A binder for the tellurite resistance protein TerB faces a largely helical surface on which greasy side chains are mixed with charged ones. Burying nonpolar surface pays, but stripping water from a charged or polar group costs energy unless a partner is supplied. A minibinder of 63 residues has to strike that balance in a single, well-defined orientation.

Target sequence: MASNQLIRDLVRAIALGDGAKMKELNNQLPDADRNDYVIHVAAMFAGVAGHVFEQDQSATAVREFVDKMSFAYRNANPPFKPLAMEAICRGLLGEDHLLDEVSAVDQLDMEILAIRLIVDQYPAVSAQLESYLNDAEVLAAEWQSEE

Starting binder: MSLRELLSAAFGERNPFVSDAGLDRFYRRLMRRLEKEFPDEAERNRAIKAIFSEGGSAKKILA

Structure prediction before any mutation:
Amino acid sequence: MASNQLIRDLVRAIALGDGAKMKELNNQLPDADRNDYVIHVAAMFAGVAGHVFEQDQSATAVREFVDKMSFAYRNANPPFKPLAMEAICRGLLGEDHLLDEVSAVDQLDMEILAIRLIVDQYPAVSAQLESYLNDAEVLAAEWQSEE
Amino acid sequence: MSLRELLSAAFGERNPFVSDAGLDRFYRRLMRRLEKEFPDEAERNRAIKAIFSEGGSAKKILA
Repeated sequence: MASNQLIRDLVRAIALGDGAKMKELNNQLPDADRNDYVIHVAAMFAGVAGHVFEQDQSATAVREFVDKMSFAYRNANPPFKPLAMEAICRGLLGEDHLLDEVSAVDQLDMEILAIRLIVDQYPAVSAQLESYLNDAEVLAAEWQSEE
Repeated sequence: MSLRELLSAAFGERNPFVSDAGLDRFYRRLMRRLEKEFPDEAERNRAIKAIFSEGGSAKKILA
């Protein structure tokens, strides 16, 4: 049912920091496809975060990444939530109970911000952006096909 | 095909440390939390849409 191409274009716009395109495509996305969109964002985040933590999954590595986000979004309104982002990263890495303190809307928002920052600041990810988008689409499709 | 096999196909070696069980819990927990926070489907869809349009990620990224 989902328009995979529209969702992929929206996730690409997020990754490239194209806010005007993000807004345009978000407005075009049918309500029926919103769950699929959430799934694709989560899949993309897992992929690019996998690169970030490939060599070091420690709490220290997570805090260093969250510090990068805090600096990048230091002027954000509403303010960036570093404790929420830390819980999200650690949840991805296996400590999923930490997500009990993070609202679903905050998790989605933080994943979107992380996708943008990782693509912006990790050249190996940006150089292979279409590969990361392909991989996220495959994972999202598998999650969607589960009954 | 197992979730682990799918992750290998999707991410190859770029994401070898993320367990299939952990990733499955991460995704399913998010979906469960959305339904808990917004039991009404229309309200849930509006909340997801609003992340970009009402002071969320799009404003932060544009800034």

Every structure and binding effect here is a computational prediction, with no experimental measurement behind it. Each mutant is made from the best design so far, called the reference, and compared with it. The first reference is the starting binder, which the calculation cannot place on the target with confidence.

## Mutant 1: F26N+Y27V

F26N+Y27V ranks about level with the reference. Two aromatic residues in the binder's second helix give way to smaller ones, but neither version has a reliable placement, so there are no contacts to compare. A tie here says little about what these positions could do in a settled complex. The starting binder remains the reference.

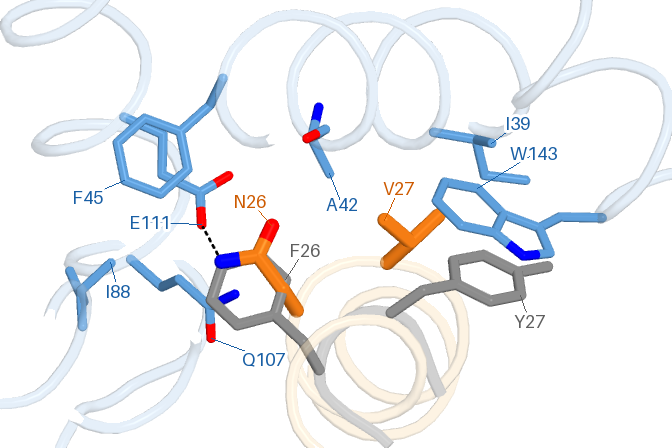
F26N+Y27V near target Ile39, Ala42, Phe45, Ile88 and Trp143, with old side chains in gray, new ones in orange and target residues in blue. Each close-up shows one of several predicted models, with close polar atoms joined by dashes; only those that persist from model to model count as bonds in the text.

## Mutant 2: R33Q

With R33Q, the ranking is essentially unchanged. Glutamine removes a positive charge from the second helix while keeping the ability to hydrogen-bond. The orientation on the target stays uncertain, and the mutation is not kept.

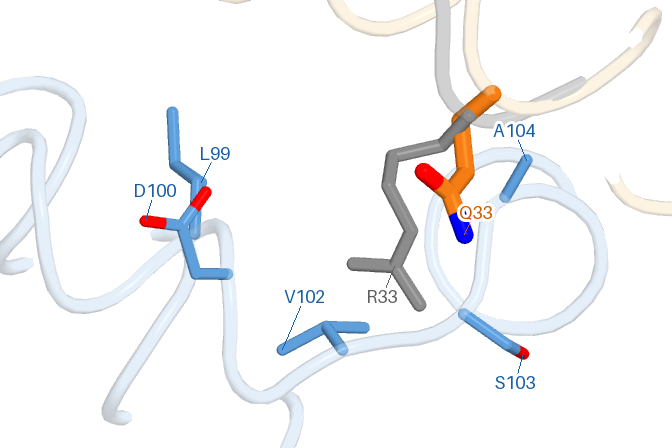
R33Q with target Leu99, Asp100, Val102, Ser103 and Ala104.

## Mutant 3: L6F+E37S

L6F+E37S is disfavored by the calculation. It enlarges a nonpolar side chain in the first helix and removes an acid from the second. With no dependable pose before or after, contacts cannot explain the decline, and both mutations are dropped.

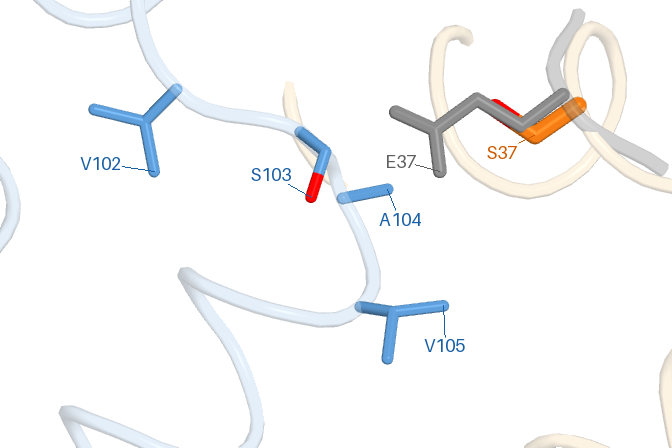
E37S with target Val102, Ser103, Ala104 and Val105.

## Mutant 4: G22K+K59F

G22K+K59F ranks far better, and for the first time there is an interface to read. Binder Lys22, in the second helix, lies against target Leu93 and Gly94, while binder Phe59, in the third, meets target Lys23.

Replacing glycine may steady the helix, and replacing lysine with phenylalanine supplies a surface that is favorable to bury. Either could help fix the orientation, but they arrive together and the credit cannot be divided. This mutant becomes the reference.

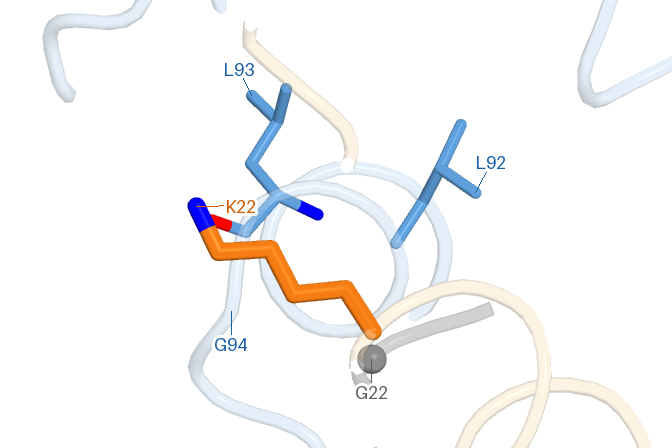
G22K with target Leu92, Leu93 and Gly94.

## Mutant 5: I61A

I61A is predicted to boost binding. Binder Ile61, near the end of the third helix, rests against target Tyr73, Ala76 and Leu113, whereas alanine only grazes target Ala72 and Tyr73.

The gains appear elsewhere. Binder Phe59 reaches target Ile14, binder Phe52 reaches target Val41, and binder Leu30 exchanges target Val38 for Leu108. Some contacts go, including a hydrogen bond from binder Asn45 to the backbone of target Asp31. My inference is that the smaller side chain lets the helix settle so that its aromatic residues fit better. Ala61 is carried forward.

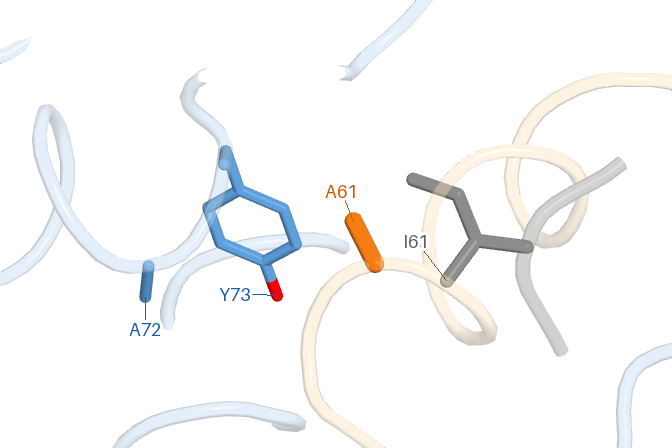
I61A with target Ala72 and Tyr73, the old binder laid onto the new pose.

## Mutant 6: K22R+F59D

The calculation strongly disfavors K22R+F59D. In the current reference, binder Phe59 sits among target Ile14, Gly17, Gly19, Met22, Ile112 and Arg116. Aspartate retains only Gly17, and a short, charged side chain is a poor match for this mostly nonpolar pocket.

Binder Arg22 still lies against target Leu93 and Gly94, but loses the hydrogen bond that lysine makes to the Leu93 backbone. The vacated pocket looks like the larger problem, though the pairing cannot prove it. Neither mutation is retained.

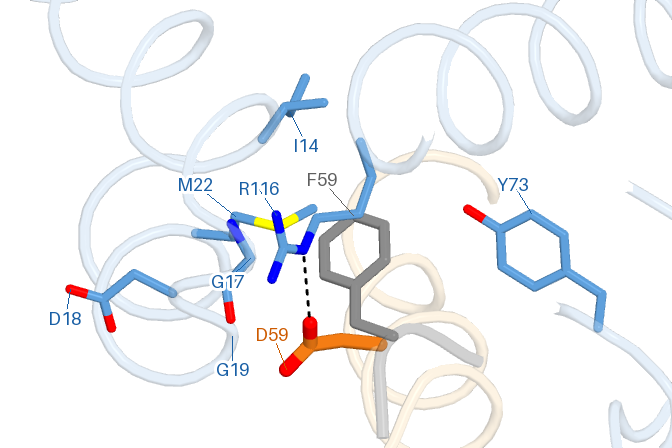
F59D with target Ile14, Gly17, Gly19, Met22 and Arg116.

## Mutant 7: R29S+E37V

R29S+E37V is expected to hurt a great deal. From the second helix, binder Arg29 forms salt bridges with target Asp96 and Asp100, hydrogen-bonds to the Asp96 backbone and leans on Leu99. Serine, short and neutral, keeps only the Leu99 contact.

Further along the helix, binder Glu37 touches target Ser103 and Ala104 and hydrogen-bonds to the Ala104 backbone. Valine cannot make that bond and finds no lasting partner. Both mutations remove polar anchors, so either may contribute, and the reference stands.

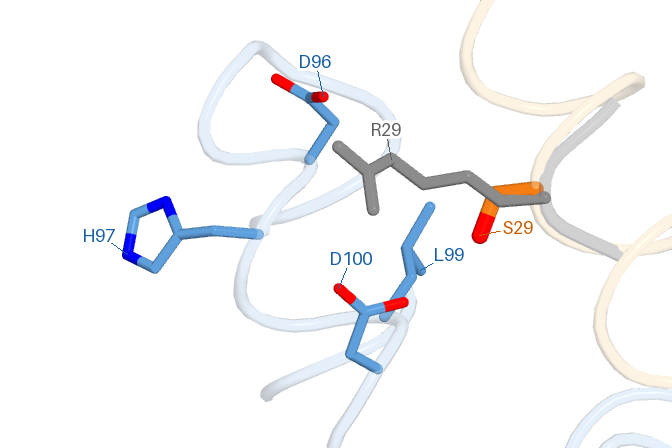
R29S with target Asp96, His97, Leu99 and Asp100.

## Mutant 8: L7R+N15M

L7R+N15M is strongly favored by the calculation. In the first helix, binder Leu7 touches target Val138. Arginine instead runs along target Leu139 and Glu142 and forms a salt bridge with the latter. In the following loop, binder Asn15 touches only target Gly50, while methionine reaches target Ala46, Ala49 and Leu92.

Each new residue seems matched to its surroundings: a positive charge beside an acid, and a flexible nonpolar chain on a greasy patch. Nearby, binder Leu3 and Ala10 pick up target Ala141 and Val138 respectively, and binder Arg14 gains a hydrogen bond to target Tyr132. The individual shares are unknown, and both mutations enter the new reference.

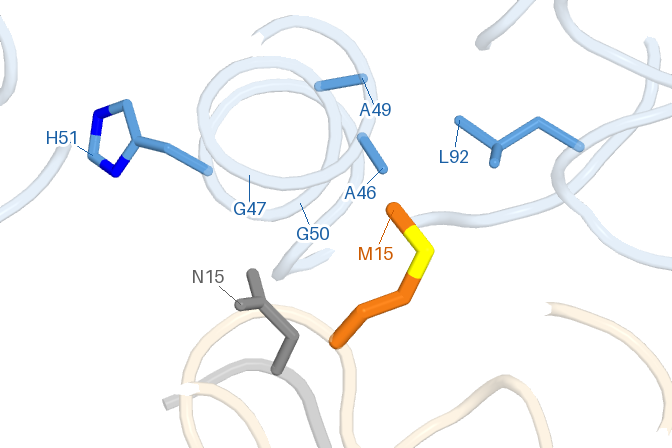
N15M with target Ala46, Gly47, Ala49, Gly50 and Leu92.

## Mutant 9: M15Q+F38Y

M15Q+F38Y ranks much worse. Glutamine is about as long as methionine, yet at binder position 15 it holds on to none of target Ala46, Ala49 and Leu92. Binder Arg7 also loses its close fit against target Leu139 and Glu142. Binder Tyr38, in the loop after the second helix, touches target Val105 just as phenylalanine does.

The visible damage therefore points toward position 15, although a cost from Tyr38 is not excluded. Taken with the earlier asparagine, this suggests that the patch needs nonpolar character as well as reach. The mutant is set aside.

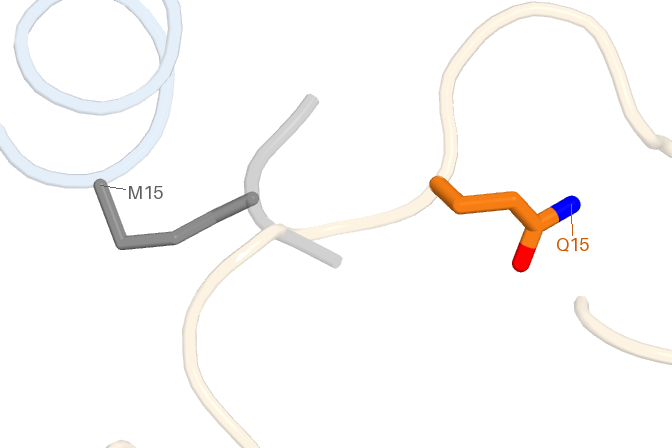
M15Q with the old binder laid onto the new pose and no target residue close enough to draw.

## Mutant 10: F59Y

On its own, F59Y is predicted to diminish binding. Binder Tyr59 keeps target Gly17, Met22 and Arg116 but gives up Ile14, Gly19 and Ile112. Binder Phe52 also slips away from target Ile14 and Met22.

The only chemical difference is a hydroxyl, which needs both room and a hydrogen-bonding partner. The pocket apparently accommodates it badly, consistent with the poor showing of the aspartate mutant. Phe59 stays.

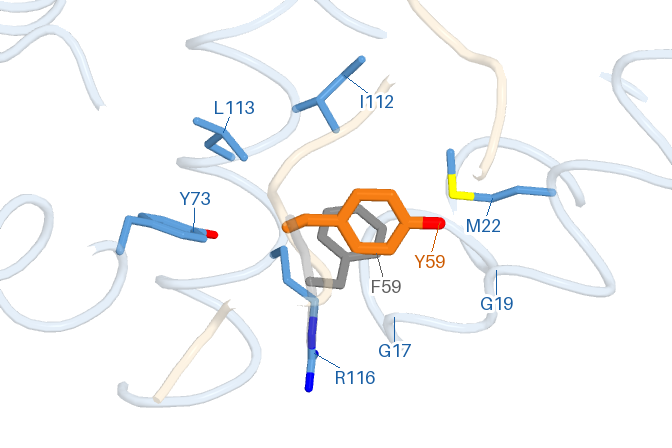
F59Y with target Gly17, Gly19, Met22, Ile112 and Arg116.

## Mutant 11: A10V

A10V neither helps nor hurts appreciably in the calculation. Binder Ala10, in the first helix, touches target Val138, and valine adds target Asp135. Binder Leu6 also reaches Val138, while binder Lys49 loses target Asn27. There seems to be room for a slightly larger side chain, but little reward for laying nonpolar surface against an acid. The reference keeps alanine.

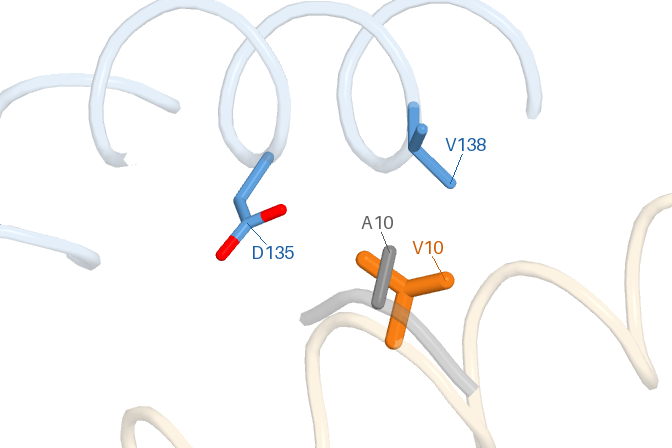
A10V with target Asp135 and Val138.

## Mutant 12: F17L+R29E

F17L+R29E is expected to hurt considerably. In the binder's first loop, Phe17 spreads over target Gly50, Phe53, Glu54, Gln57 and Leu93, and leucine keeps all but Leu93. Binder Glu29 loses arginine's salt bridges and backbone hydrogen bond, and puts a negative charge near target Asp100. Binder Phe11 also leaves target Ala46 and Gly47.

Charge reversal is the more obvious suspect. Both mutants lacking Arg29 fare badly, though each carries a second mutation. This pair is discarded too.

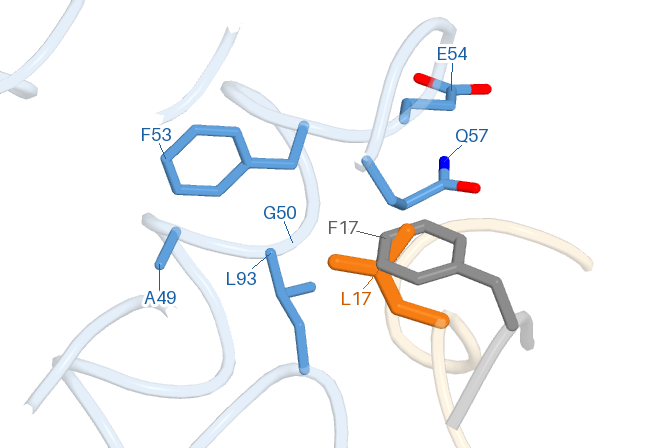
F17L with target Gly50, Phe53, Glu54, Gln57 and Leu93.

## Mutant 13: R14N

The single mutation R14N ranks worse than the reference. At the end of the first helix, binder Arg14 hydrogen-bonds to target Ser131 and Tyr132 and forms a salt bridge with Asp135. Asparagine merely brushes this area and makes none of those bonds. Binder Leu23 also loses target Leu139 and Trp143.

Polarity alone seems insufficient here, and the site probably calls for arginine's length and charge. Arg14 is retained.

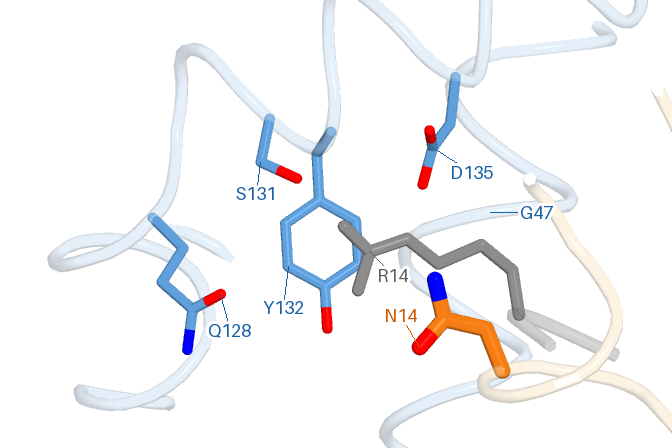
R14N with target Gly47, Gln128, Ser131, Tyr132 and Asp135.

## Mutant 14: I48K+I51W

For I48K+I51W, the calculation predicts sharply diminished binding. Both positions lie in the third helix. Binder Lys48 keeps isoleucine's contacts with target Arg34 and Val38 and adds a hydrogen bond to Asn35. Binder Trp51 touches target Val105 and Leu108, as isoleucine does.

These local contacts do not explain the drop. The losses are distant: binder Leu3 leaves target Ala141, and binder Leu23 leaves target Leu139 and Trp143. Tryptophan's bulk, or a lysine beside the target's arginine, may shift the whole binder. Both isoleucines stay.

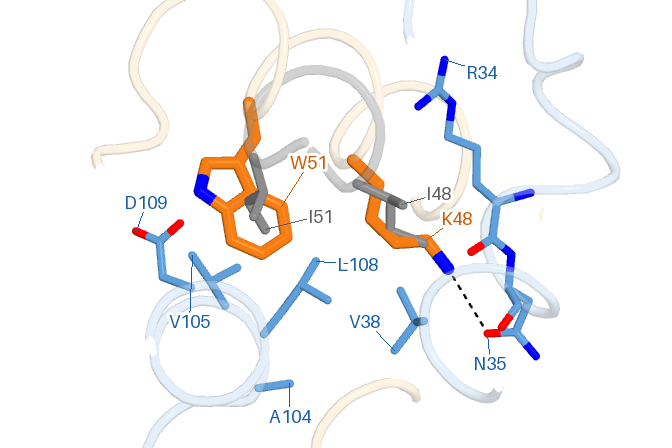
I48K+I51W with target Arg34, Asn35, Val38, Val105 and Leu108.

## Mutant 15: F17K+K49M

F17K+K49M is heavily disfavored. Binder Lys17 abandons the broad surface that phenylalanine covers and only skims target Gln57. Binder Met49, in the third helix, preserves the backbone hydrogen bond to target Asn26 and the contacts with Asn27 and Arg34, while removing a positive charge near that arginine.

Since the change at 49 looks benign, losing the ring at 17 is the likelier cause. Any benefit from Met49 would be masked, and the reference is unchanged.

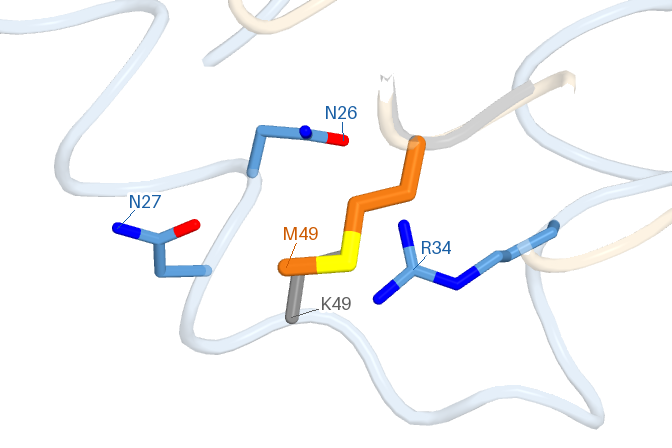
K49M with target Asn26, Asn27 and Arg34.

## Mutant 16: F26K+L62Q

F26K+L62Q ranks far below the reference. Binder Phe26 nestles against target Phe45, Leu92 and Leu99. Lysine keeps Leu99, touches Asp96 and gains a salt bridge with Asp100, but leaves Phe45 and Leu92. At the end of the third helix, binder Leu62 contacts target Ala72, Tyr73, Arg116, Leu117 and Asp120, whereas glutamine makes only glancing contact with Ala72.

The new salt bridge apparently cannot pay for the nonpolar contacts lost at the two sites. The earlier tie on replacing Phe26 is no contradiction, since that binder had no settled pose to disrupt. Neither mutation is adopted.

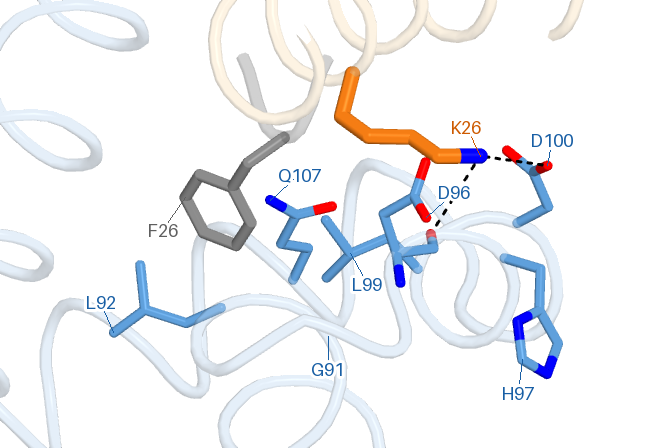
F26K with target Leu92, Asp96, Leu99 and Asp100.

## What the target wants

The best design is mutant 8, which carries L7R+N15M+G22K+K59F+I61A. It ranks far better than the start, and its interface is predicted with confidence.

Final binder: MSLRELRSAAFGERMPFVSDAKLDRFYRRLMRRLEKEFPDEAERNRAIKAIFSEGGSAFKALA

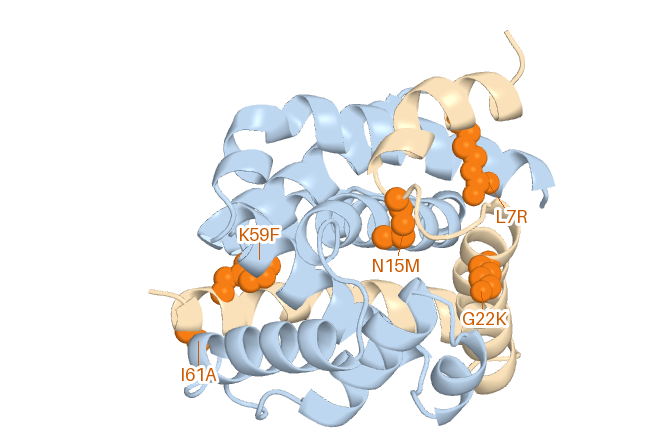
The final complex, with the target pale blue, the binder pale orange and side chains that differ from the start as orange spheres.

The predictions favor nonpolar anchors fitted to separate patches. The clearest is binder Phe59, in the pocket around target Ile14, Met22 and Ile112, where even tyrosine ranks worse. Paired mutations give less direct support for binder Met15 on target Ala46, Ala49 and Leu92, binder Phe17 by target Phe53, binder Phe26 on target Phe45 and Leu92, and binder Leu62 by target Tyr73 and Leu117. At binder position 61, small alanine is preferred to isoleucine.

Among these anchors, the predictions favor long, positive side chains facing the target's acids: binder Arg14 at target Asp135, binder Arg7 at target Glu142, and binder Arg29 at target Asp96 and Asp100. Only Arg14 is tested alone. Binder Lys22 arrives with a large improvement but has no steady contact in the final model, so its role is uncertain.

On this computed evidence, avoid polar or charged replacements for the nonpolar anchors, short or acidic residues in place of those arginines, and added charge and bulk together at binder positions 48 and 51. An extra local contact is not expected to help if the rest of the interface loosens to make it.